# Nanobody mutations at the surface of a ClbS/DfsB protein

The target is a ClbS/DfsB family four-helix bundle protein from a Chloroflexota bacterium.

Target sequence: MDERRMTSQEVSEAVTRERGRLMGAIRALGDRASTVRVTDEGWTAKDVLAHCIHWVGQIAWGMGARMEQPAWVAGVEGRPSADDWNARVVEHYRLASLEQVIKDFDRAADALAQETRARSDEQINATDAIPWGGNRPLWQQIGAETFDHWPEHTAAIEQAAARDR

Starting nanobody, numbered sequentially along the chain: EVQLVESGGGTVQPGGSLRLSCEVSGTDIRFSNLGWDRQAPGKQRELVATILYTGETRYADSVKGRFAISRDKDKNTVYLEMNNLKPEDTAVYYCDVVYYDEDTGIFLRSWGQGTQVTVSS

Here is the predicted structure of the unmutated complex.
């Protein structure tokens, strides 16, 4: 499966589809997105969406998007783990409204979608296109932060919404 | 540490030309996304041109056809050729890079100090 190839159109469609499902789940919770626990670690749906901002933004930046540098990357020492980065982002948005988190997520996701659409099939399958990617094709790196990651979050949010009724 | 040093600014009459240079150190621009932004007095900083690690170039609508971004990978330098300059092009021009920082494991963005371009009648 790691030998699979995808077209740029297939990648763009998968990103768009799973974004729609994730955001549909978030909006269905409404105000509860900031209070209802979604993960075993105690994250709300807002926290789940917030951590996506960092990782989606990182891929978009690597692909060429021009966005402001996030405040939570300032003053970093050493090499934070993925959990450390997630904690920094969630803390950054702790007092922010759901509306603000959605706006910032939409900005990052729009940037990623634009960069994805700009890629040819050869580019989306290239393994040497991005220095952080090792030998993985670009589409797998995009997928890891989107259509191969968001469905788990979407499911968790939908389950939490059903329990909270 | 990534550093960027702009040069080539100055004062020119409307219709004139300038070439800005930006020497980059601390990262290999072959794998970076580079750009020029500008900020006029009292205005927000705005994107002017970008050149991606792929070689693709992009421009703000206000400068299309007049400005050209390029790079010299051997000199680790990015350029902005500005032609048919107009008074509204007057601004401080900043070079910037988005690069992968191996120490932190994420992409970061660094800016230069800027170079003044003045287009006076």
């Amino acid at each position: 499966m790691d030998e699979r190839r995808m077209t740029s159109q297939e990648v763009s469609e998968a990103v768009t589809r799973e974004r729609g499902r994730l955001m549909g789940a978030i909006r269905a919770l409404g105000d509860r997105a900031s209070t209802v626990r979604v993960t075993d670690e105690g994250w709300t749906a807002k926290d789940v969406l917030a951590h996506c901002i960092h990782w989606v933004g990182q891929i978009a930046w690597g692909m060429g998007a021009r966005m402001e540098q996030p405040a939570w990357v300032a003053g970093v020492e050493g090499r934070p783990s993925a959990d450390d980065w997630n904690a920094r982002v969630v803390e950054h948005y702790r007092l922010a409204s759901l509306e603000q988190v959605i706006k910032d997520f939409d900005r990052a996701a729009d940037a990623l979608a634009q960069e994805t659409r700009a890629r040819s099939d050869e580019q989306i399958n290239a393994t040497d296109a991005i220095p952080w990617g090792g030998n993985r094709p670009l589409w797998q790196q995009i997928g890891a932060e989107t259509f191969d990651h968001w469905p788990e979050h979407t499911a968790a949010i939908e389950q939490a919404a059903a329990r909270d009724r | 540490e990534v550093q960027l040093v702009e040069s080539g600014g100055g004062t020119v009459q409307p219709g004139g030309s300038l070439r800005l240079s930006c020497e980059v150190s601390g990262t290999d621009i072959r794998f970076s996304n580079l750009g020029w932004d500008r900020q006029a007095p009292g205005k927000q900083r705005e994107l002017v041109a970008t050149i991606l690690y792929t070689g693709e170039t992009r421009y703000a609508d206000s400068v299309k056809g007049r400005f050209a971004i390029s790079r010299d990978k051997d000199k680790n330098t990015v350029y902005l050729e500005m032609n048919n300059l107009k008074p509204e092009d007057t601004a401080v021009y900043y070079c910037d890079v988005v690069y992968y920082d191996e120490d932190t494991g994420i992409f970061l963005r660094s800016w230069g100090q800027g170079t003044q371009v003045t287009v006076s009648s």

All structures and outcomes here are computed predictions, not laboratory measurements.

## Contacts across the CDR loops

Problem. The starting nanobody is the first baseline. Its CDR1 residue Phe31 rests against target Pro131. What does F31I do?

Solution. The mutation is predicted to be harmless but brings no gain, so the baseline stays. Ile31 only grazes Pro131, suggesting that this contact contributes little.

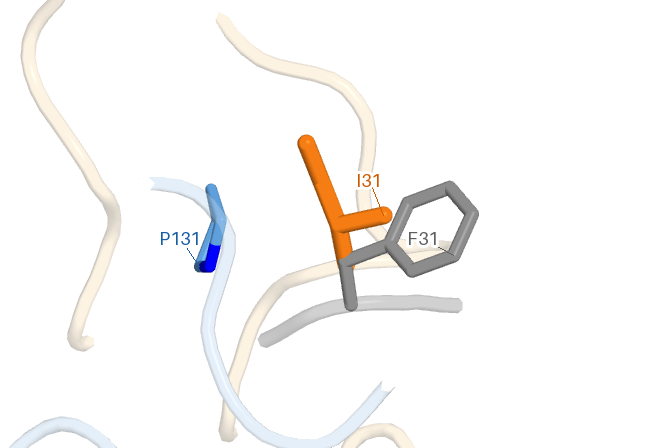
F31I beside target Pro131, with the old side chain gray, the new one orange and target residues blue. Here and below, any dashes link polar atoms that lie close in one sampled model; the text follows the consensus of the predictions, so the two can differ.

Problem. In CDR3, Val98 touches target Trp61, while Ile106 sits among the target's helical residues His54, Gln58, Val73 and Trp85. How does V98Y+I106L fare?

Solution. It is predicted to bind far more weakly. Leu106 keeps the same partners, but Tyr98 leaves Trp61 for target Arg66 and the Met67 backbone. The larger ring may not fit, although this pair cannot isolate it.

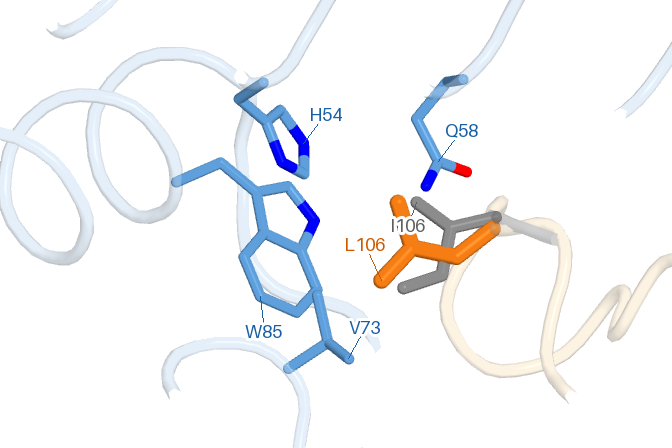
I106L among target His54, Gln58, Val73 and Trp85.

Problem. Tyr53 in CDR2 lies against target Met63 and Ala129. What follows from Y53V?

Solution. The mutant underperforms in silico. Val53 meets target Ile130 and Pro131 instead, and binder Leu52 loses target Gly64. Valine probably cannot reproduce tyrosine's reach.

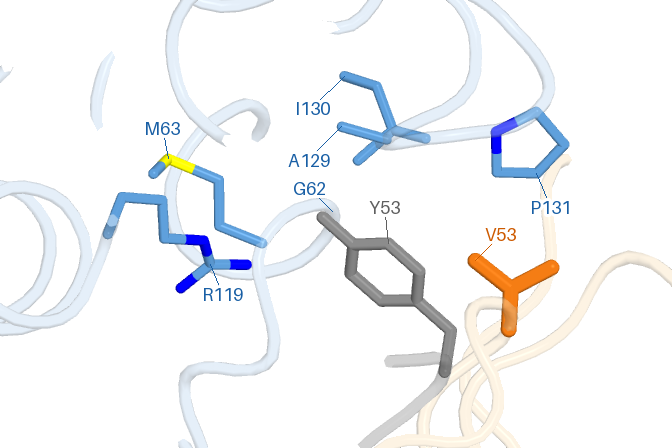
Y53V with target Met63, Ala129, Ile130 and Pro131.

Problem. I106T puts a small polar side chain where binder Ile106 meets target His54, Gln58, Val73 and Trp85. What is the effect?

Solution. The mutation is predicted to be harmful. Thr106 hydrogen-bonds to Gln58 and keeps Trp85, but loses His54 and Val73. The new bond apparently cannot replace the lost nonpolar packing.

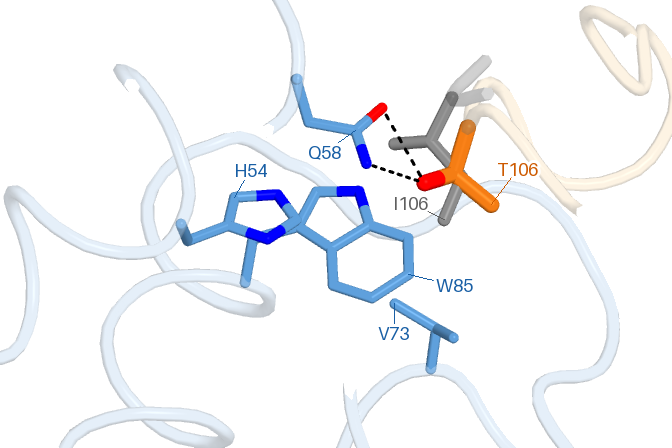
I106T with target His54, Gln58, Val73 and Trp85.

Problem. Gly105 in CDR3 only brushes target Arg79, next to Ile106 in its pocket. How does G105S+I106L compare?

Solution. Predicted binding is about the same, and the baseline stays. Ser105 finds no lasting partner, while Leu106 keeps isoleucine's contacts. Leucine's similar size and hydrophobicity seem acceptable, which points to Tyr98 as the likelier trouble in V98Y+I106L.

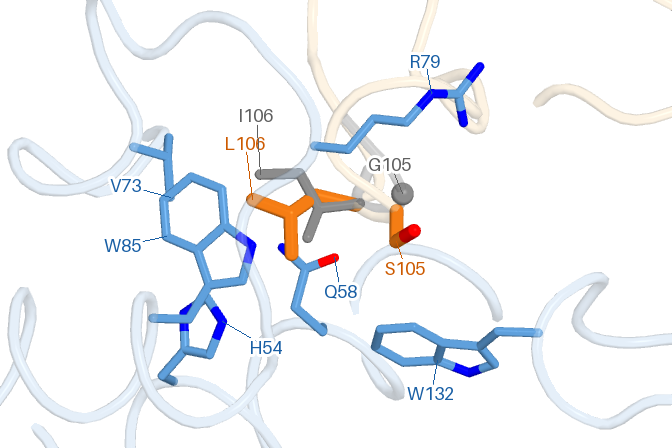
G105S+I106L near target His54, Gln58, Val73, Arg79 and Trp85.

Problem. Thr54 in CDR2 has no steady partner on the target. What does T54L do?

Solution. Weaker binding is predicted. Leu54 reaches target Asp128, and binder Tyr53 bonds to that residue's backbone, but binder Leu52 loses target Gly64. A nonpolar group beside a carboxylate may be a poor trade for shifting CDR2.

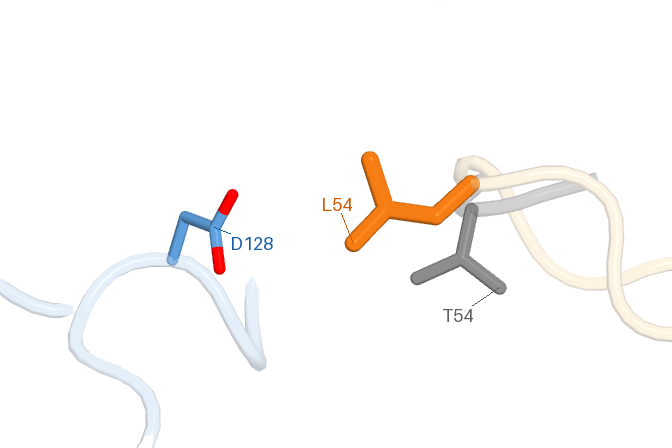
T54L near target Asp128, with the old binder laid onto the new pose.

## Around target Trp61 and Arg66

Problem. Arg109 in CDR3 touches target Trp61, hydrogen-bonds with the Met67 backbone and with Gln69, and lies near positively charged Arg66. How does R109Q fare?

Solution. It is predicted to bind more tightly and becomes the baseline. Gln109 gives up Met67 but keeps Trp61 and its own backbone bond to Gln69. Binder Leu47 and Thr50 now contact target Arg66. Relief of charge repulsion is the likely benefit.

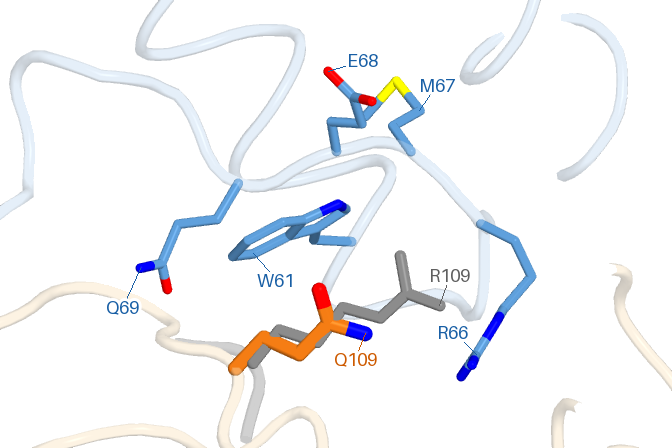
R109Q with target Trp61, Arg66, Met67 and Gln69.

Problem. Asp28 in CDR1 makes no steady contact, whereas Asp96 in CDR3 forms a salt bridge with target Arg66. What happens with D28N+D96W?

Solution. The mutant outperforms in silico, and both mutations join the baseline. Asn28 remains free, Trp96 only skims Arg66, and binder Arg58 gains a bond to the target's Gly64 backbone. The lost bridge appears dispensable, but the contacts neither explain the gain nor assign it to one mutation.

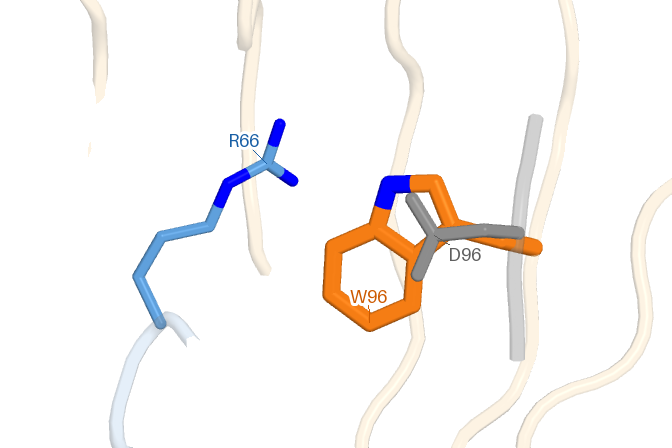
D96W beside target Arg66.

Problem. Arg30 in CDR1 has no stable partner, and Ile106 now touches target Gln58, Val73 and Trp85. What does R30H+I106Y do?

Solution. The pair is predicted to be harmful. His30 stays unengaged. Tyr106 adds target His54, Trp61 and Pro70, but the backbones of binder Thr104 and Phe107 lose their bonds to target Trp85 and Gln58. The ring may push CDR3 out of place, though His30 could also contribute.

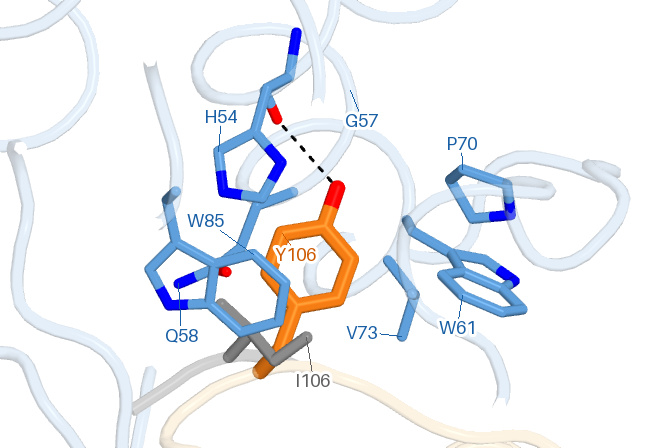
I106Y among target His54, Gln58, Trp61, Pro70, Val73 and Trp85.

Problem. Asn33 in CDR1 hydrogen-bonds to the backbone of target Trp61 and Gly62, while binder Gln109 contacts Trp61 and Gln69. How does N33W+Q109R compare?

Solution. Predicted binding is much weaker. Trp33 lies against target Gly64 and Ala65 without the backbone bonds, and Arg109 again brings positive charge near Arg66. Both changes plausibly hurt.

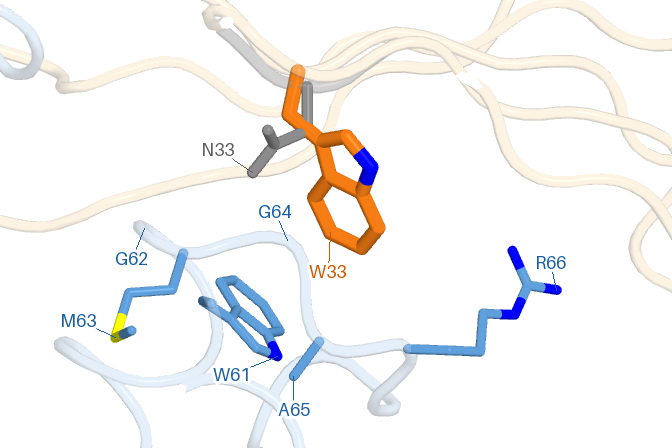
N33W beside the target stretch from Trp61 to Arg66.

Problem. In CDR3, Trp96 and Glu102 make only marginal contact with target Arg66 and Arg79, respectively. What follows from W96D+E102R?

Solution. It underperforms in silico. Asp96 restores the Arg66 salt bridge, while Arg102 scarcely reaches target Arg79 and Pro131. Losing tryptophan or placing positive charge near Arg79 could be responsible.

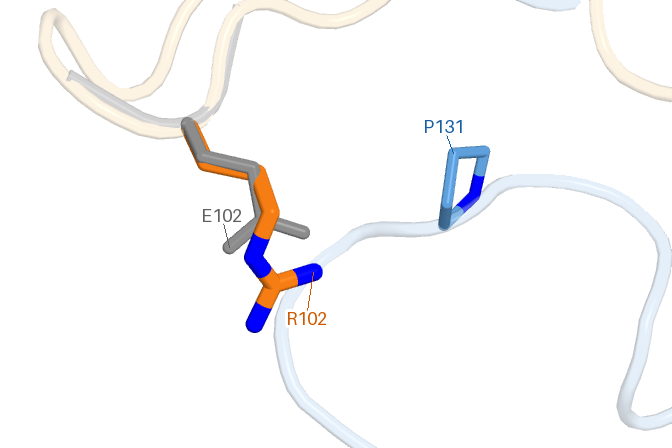
E102R near target Pro131.

## The target loop from Asp128 to Trp132

Problem. Binder Phe31 rests against target Pro131 in the current baseline. What does F31L do?

Solution. It is predicted to be harmless, with no gain to carry forward. Leu31 keeps the proline contact, so an aromatic ring seems unnecessary here.

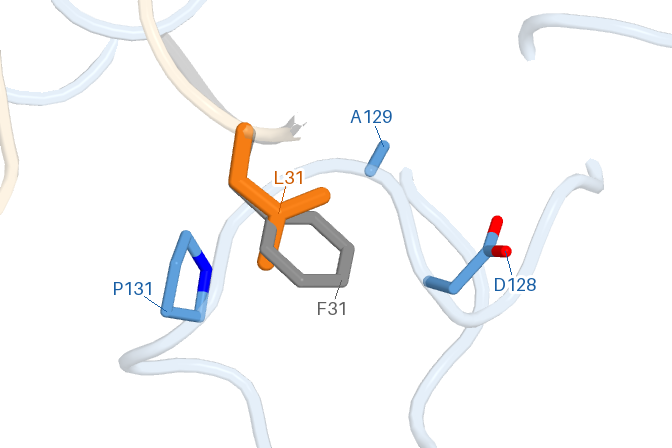
F31L near target Asp128, Ala129 and Pro131.

Problem. Binder Tyr53 now touches target Met63, Ala129 and Ile130 and hydrogen-bonds to Arg119. Its neighbor Thr54 grazes target Arg119 and Gln123. How does Y53K+T54L fare?

Solution. The mutant is predicted to bind far more weakly. Lys53 forms a salt bridge with target Asp128 but abandons Met63 and Arg119, and Leu54 meets Ala129. Binder Asn33 also loses its bond to target Trp61. T54L was unfavorable on an earlier baseline, so lysine may not be solely responsible.

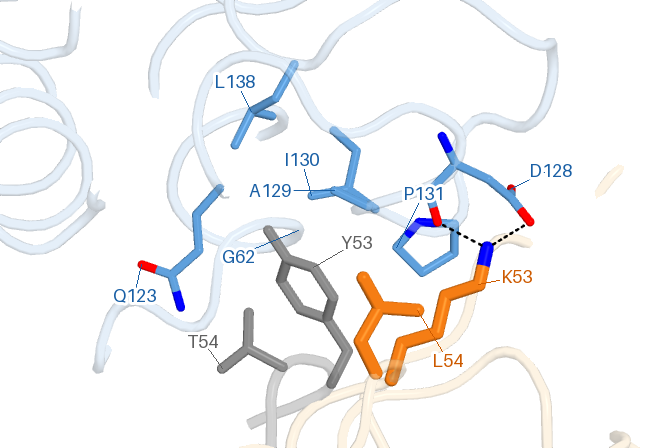
Y53K+T54L with target Asp128, Ala129, Ile130 and Pro131.

Problem. Binder Tyr53 spans target Met63, Arg119, Ala129 and Ile130, and Tyr100 in CDR3 touches target Pro131. What happens with Y53F+Y100G?

Solution. It underperforms by a wide margin in silico. Phe53 trades Met63 and Arg119 for Pro131, while Gly100 hardly reaches target Trp132. Either the missing hydroxyl or the missing ring could account for this.

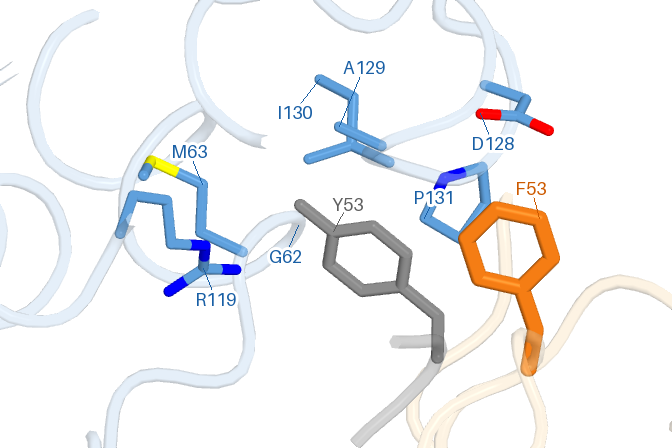
Y53F with target Met63, Arg119, Ala129, Ile130 and Pro131.

Problem. Y53F alone removes the hydroxyl from the binder residue that bonds to target Arg119. What is the effect?

Solution. Much weaker binding is predicted. Phe53 again loses Met63 and Arg119 and touches Pro131, and binder Leu52 loses target Gly64. The hydroxyl likely helps position the ring and CDR2. This mutation suffices for a large loss, so the cost of Y100G remains unknown.

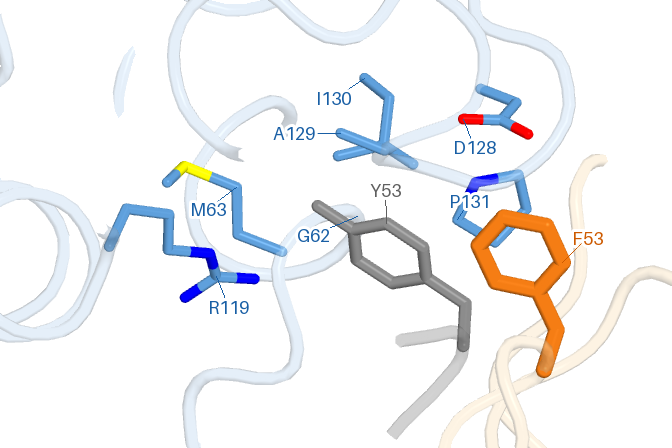
Y53F alone, near target Met63, Arg119, Ala129, Ile130 and Pro131.

## CDR3 and CDR1 contacts

Problem. In CDR3, the Thr104 backbone bonds to target Trp85, and Leu108 touches target Val73. How does T104K+L108D compare?

Solution. Tighter binding is predicted, and both mutations enter the baseline. Lys104 keeps the Trp85 bond, contacts target Pro80 and bonds to the Val76 backbone. Asp108 hydrogen-bonds to target Gln69, which binder Gln109 releases. Lysine's reach and aspartate's polarity may both suit these loop residues, but their contributions are not separated.

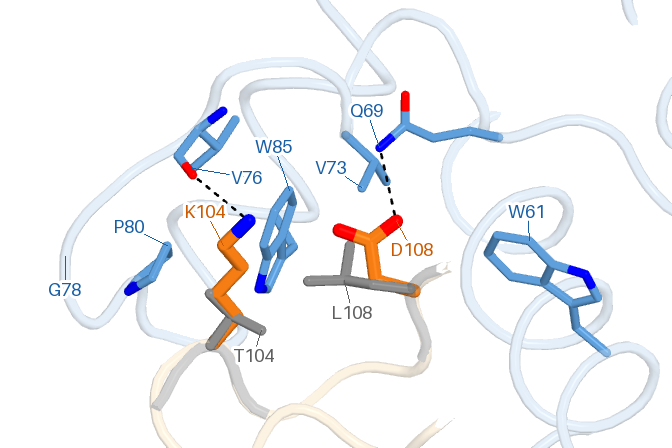
T104K+L108D with target Gln69, Val73, Val76, Pro80 and Trp85.

Problem. Binder Phe31 now only brushes target Asp128, and Asp108 bonds to target Gln69. What does F31Q+D108T do?

Solution. The mutant performs about equally in silico, leaving the baseline unchanged. Gln31 touches Pro131 and bonds to the Asp128 backbone, while Thr108 keeps the Gln69 bond. Position 108 may need hydrogen bonding more than charge.

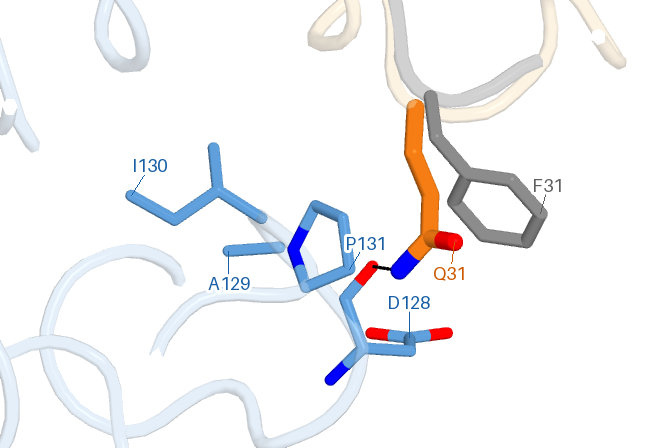
F31Q near target Asp128 and Pro131.

Problem. Binder Asn33 bonds to the backbone of target Trp61 and Gly62. Phe107 in CDR3 lies among target Gln58, Gly62, Ile130, Pro131 and Trp132, with its backbone bonded to Gln58. How does N33D+F107S fare?

Solution. The pair is predicted to be very harmful, and no reliable bound arrangement emerges, so new contacts cannot be described. Aspartate lacks asparagine's side-chain hydrogen-bond donor, and serine cannot fill a ring's space. Either could be decisive.

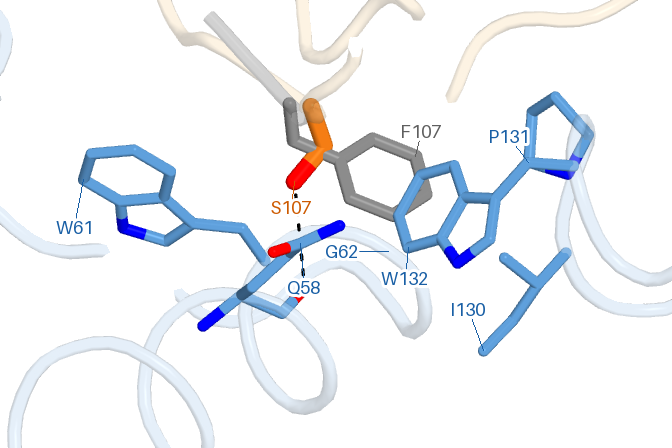
F107S with target Gln58, Gly62, Ile130, Pro131 and Trp132.

## What this target wants from a binder

The best design carries D28N+D96W+T104K+L108D+Q109 in place of the original residues, the last from R109Q. It has a confidently modelled interface and far outperforms the start in silico.

Final nanobody: EVQLVESGGGTVQPGGSLRLSCEVSGTNIRFSNLGWDRQAPGKQRELVATILYTGETRYADSVKGRFAISRDKDKNTVYLEMNNLKPEDTAVYYCWVVYYDEDKGIFDQSWGQGTQVTVSS

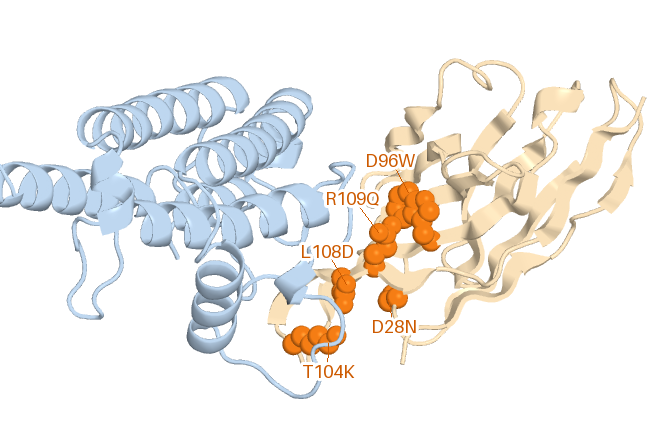
The final complex, with the target pale blue, the binder pale orange and side chains that differ from the start as orange spheres.

The predictions favor tyrosine at binder position 53, hydroxyl included, against target Met63, Arg119, Ala129 and Ile130. Position 106 suits a medium-sized aliphatic side chain, isoleucine or leucine, beside target Gln58, Val73 and Trp85. They also support keeping Asn33 for its bonds to the target backbone, Val98 against target Trp61, and the rings of Tyr100 and Phe107 against target Pro131 and Trp132, though these were changed only in pairs.

Near target Arg66, the predictions favor neutral glutamine at binder position 109, and framework Asp37 retains a salt bridge. Binder Trp96 is favored together with Asn28, and Lys104 together with Asp108, where a polar side chain meets target Gln69. Position 31 tolerates varied side chains.

The predictions argue against replacing binder Tyr53, putting leucine at 54, arginine at 109 or threonine at 106, and, less certainly, adding bulky rings at 33, 98 or 106. An extra contact or salt bridge is not enough when established interactions are lost.